Researcher: The target is a Type I restriction modification DNA specificity domain-containing protein from a Sphingobacteriaceae bacterium, possibly just one domain of it.

Target sequence: MLKNKIKTHKIGNKYNQPHFFILNRGRNSGKPSPDWYSNSFVFLADSDDECWHYYYLCQALWQGKYFHQLLIGSVIEFIRIDEFAMALHHANITISQNRADYEEMVGYFKQLDEHQAKLNKQIKLIHQVRQSMVYKMLHK

Starting nanobody, numbered sequentially: QVQLVESGGGLVQPGGRLRLSCAASGFTFSKSGMQWYRQSPGTERELVAAIRAGDGSTDYGDSVKGRFTISRDNAKTTVYLEMNSLKPEDTATYYCSAIANFYMYWGRGTQVTVSS

Folding the sequences together gives this model.
């Protein structure tokens, strides 16, 4: 059961297993990261393969906004650990029964990530050009 | 393989300053969170400072807030700890730590001694 693999993380905790972190507060709750969050769960894996599997599954679910349905709270939204663990567990059952479809979706997600990275570079360049033009104008 | 090499430790008087460095190799430094821990004899290692890979946000142990500063230089694959207003209580072995490929890695440590 995933409940035994998902714990509340506190900054400064040390882990001897492969692991990743999951944000548990704010609109982005459910977002996984190999780096720590101050408000997070930790997923403790038994192997590298298990860690990569659940990391990518969690990322796909978050990119698809799947965890938005679990958000509670009126001031600062959050996800409860048991509801997160159950949602991830059920998603894993579904993708295991539909592996070919899941792998196809992941392939499309990789293409979308590449596209988004190119668009983000263009947006960043536009900002840099505007900044440079203003600076040059004001320092004539 | 992952390698973390600390330097810059030594003996310093109370109120003094030190800068620790940790040279890192064997992993994608720019994508890894970096931390400093310390340990005094008879105690567990405790977090001193942490810095994230992405947004570079930082966190500090309560006893060092306002006195210590963690920073990173991705071009040099090095993390730093600026230690100001040093106290005898800061005497410890300081360890560099990295989270890479979903594992925690540790350096061998560098000794900091604050003594009059």
């Amino acid at each position: 059961m995933l409940k035994n693999k998902i714990k509340t993380h506190k900054i400064g905790n040390k882990y001897n297993q492969p692991h990743f972190f999951i944000l548990n507060r704010g609109r982005n709750s459910g977002k996984p990261s190999p780096d720590w969050y101050s408000n997070s769960f930790v997923f403790l894996a038994d192997s590298d393969d298990e860690c990569w599997h659940y990391y990518y599954l969690c990322q796909a679910l978050w990119q698809g906004k799947y965890f938005h349905q679990l958000l509670i709270g009126s001031v600062i939204e959050f996800i409860r650990i048991d509801e997160f663990a159950m949602a991830l567990h059920h998603a894993n059952i579904t993708i295991s029964q539909n592996r070919a479809d899941y792998e196809e979706m992941v392939g499309y997600f990789k293409q979308l990530d590449e596209h988004q990275a190119k668009l983000n570079k263009q947006i960043k360049l536009i900002h840099q050009v505007r900044q440079s033009m203003v600076y040059k104008m004001l320092h004539k | 393989q992952v390698q973390l090499v600390e330097s810059g430790g030594g003996l310093v008087q109370p109120g003094g300053r030190l800068r620790l460095s940790c040279a890192a190799s064997g992993f994608t430094f720019s994508k890894s969170g970096m931390q400093w821990y310390r340990q005094s004899p008879g105690t567990e290692r405790e977090l001193v400072a942490a810095i994230r890979a992405g947004d570079g946000s930082t966190d500090y142990g309560d006893s060092v807030k306002g006195r210590f500063t963690i920073s990173r230089d991705n071009a040099k694959t090095t993390v730093y700890l600026e230690m100001n207003s040093l106290k005898p209580e800061d005497t410890a072995t300081y360890y560099c730590s990295a989270i890479a490929n979903f594992y925690m890695y540790w350096g061998r440590g560098t000794q900091v001694t604050v003594s009059s």

Modeller: All structures and binding effects here come from computational prediction, not laboratory measurement.

Researcher: The binder's Met104, in CDR3, rests against target Lys14. What does Met104 to Gln do?

Modeller: It is predicted to impair binding, so the start remains the working design. Gln104 hydrogen-bonds to the backbone of target Tyr15 but leaves Lys14, which binder Arg45 now leans on. The polar bond may not repay the lost methionine packing.

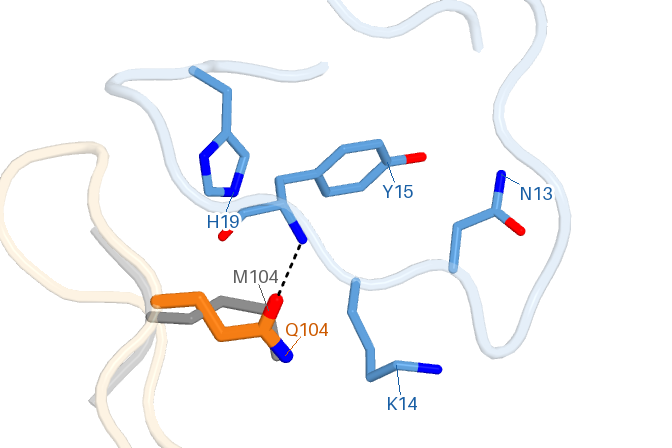
Met104 to Gln near target Lys14 and Tyr15, with the old side chain gray, the new one orange and target residues blue. These views use one predicted model apiece and draw its polar contacts as dashes; the discussion ignores those that don't recur across predictions.

Researcher: In the binder's CDR2, Ala50 contacts target Trp36, and Ala53 bonds through its backbone to target Asp35. What about Ala50 to Met with Ala53 to Asn?

Modeller: Predicted affinity decreases sharply, and no reliable complex emerges. Larger side chains may crowd this target loop, though either replacement could be responsible.

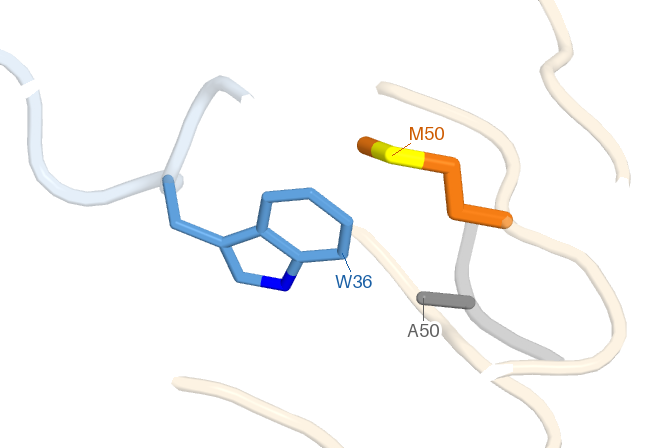
Ala50 to Met beside target Trp36.

Researcher: Next in CDR2 is Gly54 to His, where the glycine only grazes target Asp35.

Modeller: Predicted binding is improved, and this becomes the working design. His54 also just grazes Asp35, while target Trp36 gains contact with binder Gln35 and Ile99 and loses it with Arg52. The benefit may be indirect, since the histidine's own contacts don't explain it.

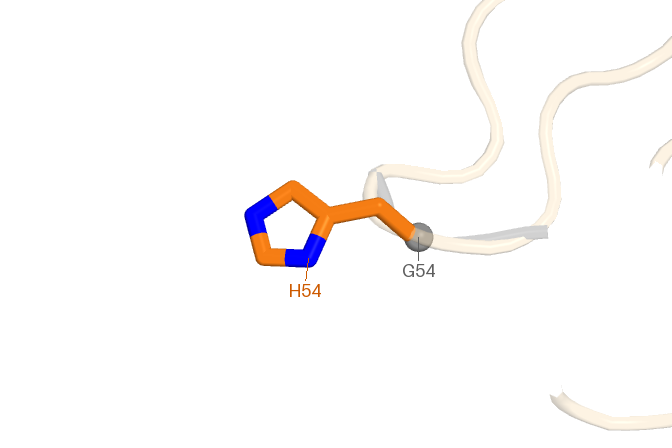
Gly54 to His, with no target residue near enough to draw.

Researcher: Consider Lys31 to Leu, Arg52 to His, Phe102 to Asn and Tyr103 to Gly together. Lys31, in CDR1, brushes target Asp35, and Arg52 contacts the target's Asp35–Tyr37 loop. In CDR3, Phe102 bonds to target His19 through its backbone and nestles among Pro18, Phe20, Cys51, Trp52 and Tyr55. Tyr103 lies against target Gln17 and Pro18 and hydrogen-bonds to Asp48.

Modeller: This variant is predicted to bind far worse, with no dependable placement. Removing both aromatic rings probably sacrifices considerable packing, but the four effects can't be separated.

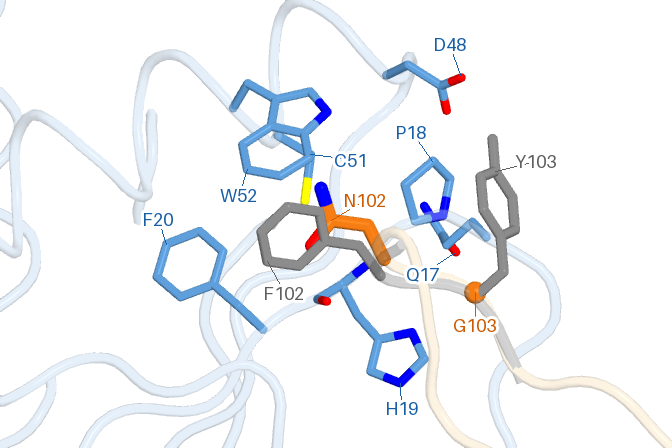
Phe102 to Asn and Tyr103 to Gly, overlaid on the earlier pose near target Pro18, His19, Asp48 and Trp52.

Researcher: What about Ala53 to Gly, Phe102 to Leu, Tyr103 to Arg and Met104 to Gln? The old residues meet the target at Asp35, the Trp52 pocket, Asp48 and Lys14, respectively.

Modeller: Predicted affinity increases, and all four enter the working design. Gly53 keeps the Asp35 bond. Leu102 retains a backbone bond to target His19 and sits against Pro34, Cys51, Trp52 and Tyr55. Arg103 stays beside target Pro18 and forms a salt bridge with Asp48, while Gln104 bonds to Tyr15's backbone.

Pairing charges while keeping the pocket hydrophobic plausibly helps, but no replacement earns individual credit. Gln104 was unfavorable alone, so it may simply be carried along.

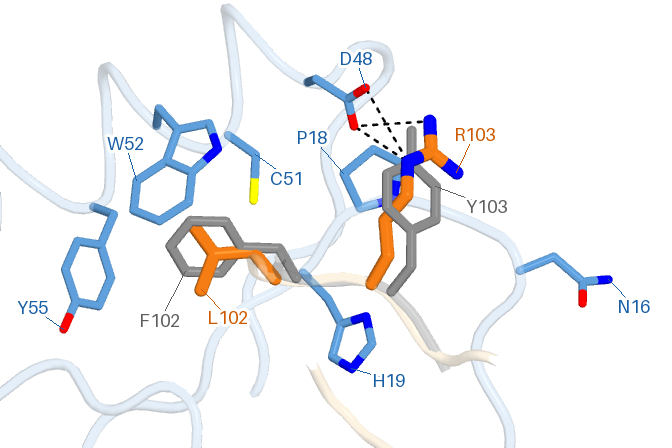
Phe102 to Leu and Tyr103 to Arg among target Pro18, His19, Asp48, Trp52 and Tyr55.

Researcher: The binder's Ser57, in CDR2, has no consistent target contact. How does Ser57 to Val fare?

Modeller: Predicted binding is essentially unchanged, so Ser57 stays. The valine skims target Trp36, and binder Arg52 and Asp59 gain packing. Meanwhile, binder Gln35 leaves Trp36, and hydrogen bonds to target Asn13 and Asp35 disappear. These shifts may cancel out.

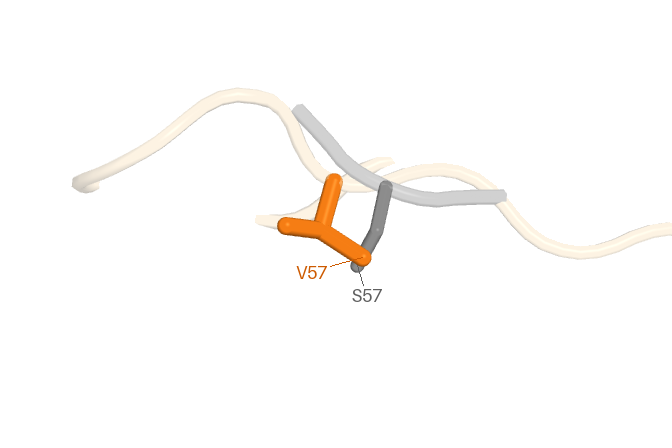
Ser57 to Val, with no target residue within drawing range.

Researcher: And Arg103 to Phe? The binder's arginine touches target Pro18 and pairs with Asp48.

Modeller: Predicted binding is greatly reduced, and the nanobody has no trustworthy position. Both tyrosine and arginine can donate a hydrogen bond to Asp48, whereas phenylalanine cannot. That suggests the carboxylate needs a polar partner.

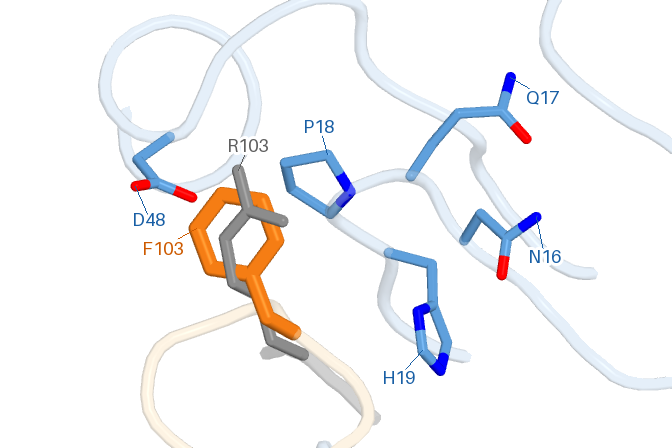
Arg103 to Phe, superimposed on the earlier pose near target Pro18 and Asp48.

Researcher: Take Ile51 to Leu, Arg52 to Gly, Asp59 to Tyr and Asn101 to His. On the target, Ile51 brushes Trp36, Arg52 rests on it and bonds to its backbone, Asp59 bonds to it and touches Ile11, and Asn101 grazes Trp52.

Modeller: Together they are predicted to impair binding severely, leaving the docking uncertain. Losing both side chains that hydrogen-bond to Trp36 is a possible cause.

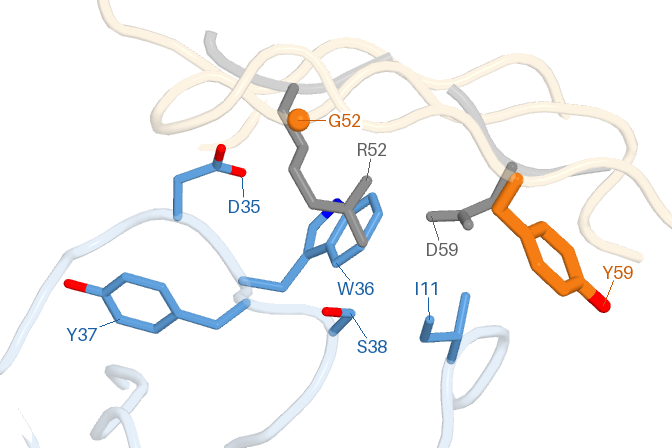
Arg52 to Gly and Asp59 to Tyr near target Ile11, Asp35, Trp36 and Tyr37.

Researcher: What follows from His54 to Ala, Ser57 to Gly, Ile99 to Leu and Gln104 to Arg? His54 now bonds to target Asp35 and touches target Tyr37, while Ser57 lacks a steady partner. Ile99, in CDR3, contacts target Phe21 and Trp36, and Gln104 bonds to Tyr15.

Modeller: Predicted affinity decreases steeply, without a credible bound structure. Alanine cannot make the histidine's side-chain bond, and Arg104 might repel target Lys14, but neither explanation is isolated.

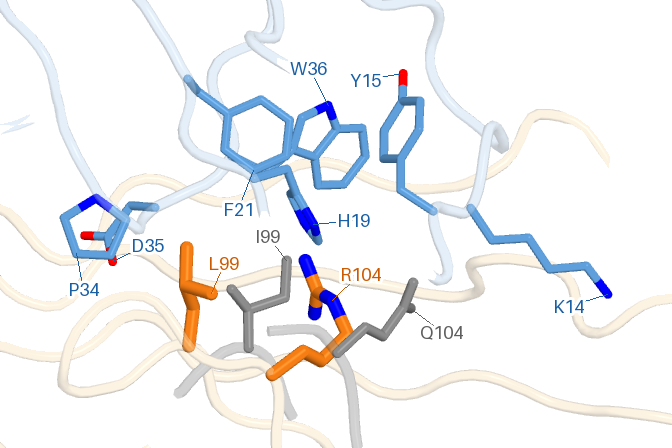
Ile99 to Leu and Gln104 to Arg near target Lys14, Tyr15, Phe21 and Trp36.

Researcher: Another variant combines Gln35 to Glu, Arg52 to Leu, Gly53 to Glu and Leu102 to Glu. Gln35, in CDR1, and Arg52 touch target Trp36, Gly53 bonds to Asp35, and Leu102 occupies the Trp52 pocket.

Modeller: It is predicted to bind much worse, and its placement is unresolved. Added negative charge near target Asp35 and in a hydrophobic pocket is likely costly, as may be losing Arg52.

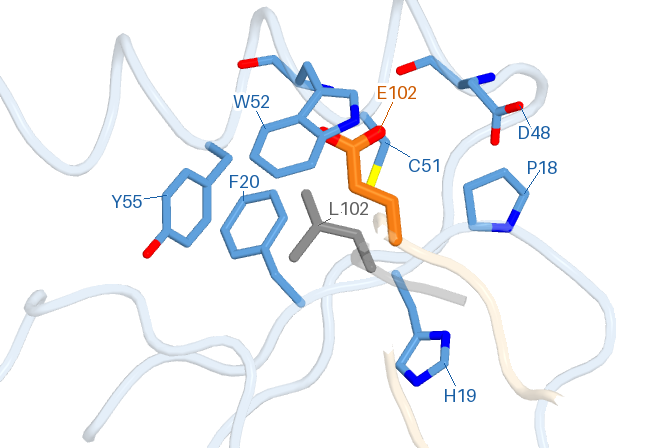
Leu102 to Glu, laid onto the earlier pose among target His19, Cys51, Trp52 and Tyr55.

Researcher: What about Arg52 to Pro with Leu102 to Val, at those same contacts with target Trp36 and the Trp52 pocket?

Modeller: Predicted binding is heavily reduced, with no convincing complex. Proline could distort CDR2, and valine may be too short to fill the pocket.

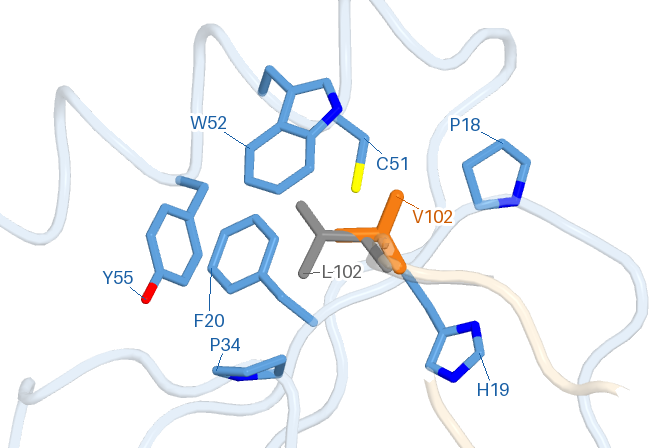
Leu102 to Val near target His19, Pro34, Cys51, Trp52 and Tyr55.

Researcher: Now Ser32 to Arg with Arg103 to Gln. Ser32, in CDR1, lightly touches target Asp35, and Arg103 pairs with Asp48.

Modeller: The pair is predicted to impair binding greatly, and no arrangement is reliable. Glutamine can donate hydrogen bonds but gives up the salt bridge and some reach. The bulk of Arg32 could also be responsible.

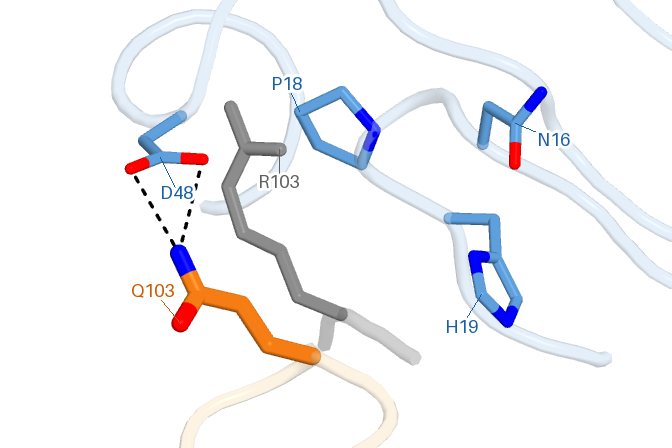
Arg103 to Gln near target Pro18 and Asp48.

Researcher: The binder's Met34, in CDR1, makes only glancing contact with target Trp36. What does Met34 to Phe do?

Modeller: Predicted affinity decreases, so Met34 stays. Phe34 adds no real contact, while binder Gly33, Tyr37 and Arg45 lose hydrogen bonds to target Asp35, Asn13 and Lys14, respectively. This position usually faces a nanobody's core, so the ring may displace its neighbors.

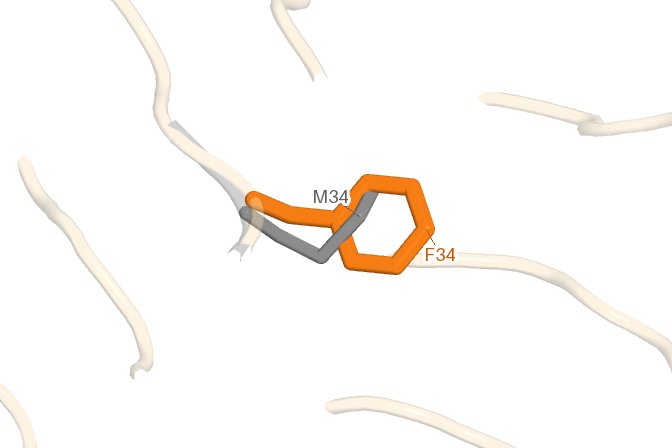
Met34 to Phe, with no target residue close enough to show.

Researcher: And Gly33 to Asn with Ile99 to Val? Gly33, in CDR1, bonds through its backbone to target Asp35, and Ile99 lies against Phe21 and Trp36.

Modeller: This is predicted to bind far worse, with no well-defined docking. Asparagine may obstruct the close backbone approach, or valine may leave a gap beside the aromatic rings.

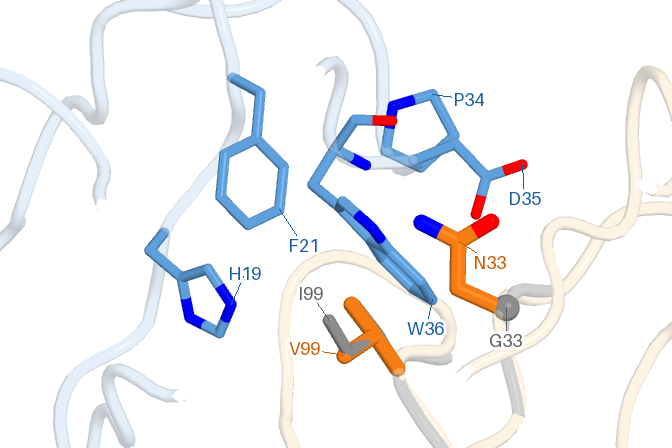
Gly33 to Asn and Ile99 to Val, overlaid on the earlier pose near target Phe21, Asp35 and Trp36.

Researcher: What about Ser57 to Val with Ile99 to Leu? The serine has no regular partner, and the isoleucine meets target Phe21 and Trp36.

Modeller: The pair is predicted to improve binding and joins the working design. Leu99 keeps both aromatic contacts and reaches target Asp35. Val57 skims Trp36, and binder Arg52 and Asp59 gain packing, although Gln35 leaves Trp36 and His54 loses its Asp35 bonds.

Val57 alone was neutral, which points to leucine's shape fitting better, at least alongside Val57. Leu99 also appeared in an unfavorable group earlier, showing how companions can mask a useful replacement.

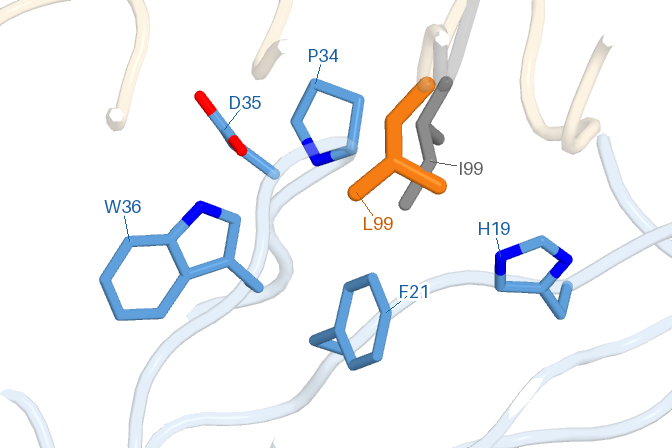
Ile99 to Leu near target Phe21, Asp35 and Trp36.

Researcher: Which design is best overall?

Modeller: This last one, which has a confidently modelled interface and is predicted to bind far better than the start. It carries Gly53, His54, Val57, Leu99, Leu102, Arg103 and Gln104.

Final sequence: QVQLVESGGGLVQPGGRLRLSCAASGFTFSKSGMQWYRQSPGTERELVAAIRGHDGVTDYGDSVKGRFTISRDNAKTTVYLEMNSLKPEDTATYYCSALANLRQYWGRGTQVTVSS

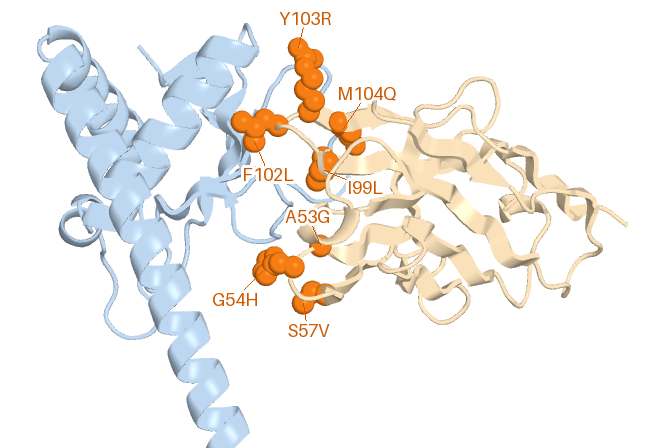
The whole final complex, with the target pale blue, the binder pale orange and side chains that differ from the start as orange spheres.

Researcher: What does this target want from a binder?

Modeller: In CDR3, the predictions favor leucine at 99 against target Phe21 and Trp36, a sizeable hydrophobic residue at 102 in the Trp52 pocket with its backbone bonded to His19, and a long hydrogen-bond donor such as arginine at 103 facing Asp48.

Around the target's Asp35–Tyr37 loop, they favor small residues at binder positions 33, 50 and 53, plus Arg52 and His54. The binder's framework residues Tyr37, Arg45, Leu47 and Trp106 hold target Ile11–Lys14, though none was varied.

They disfavor phenylalanine at 34 or 103. More tentatively, because these replacements came in groups, they argue against losing Arg52, adding acids near target Asp35, shortening 99, or making 102 small or polar.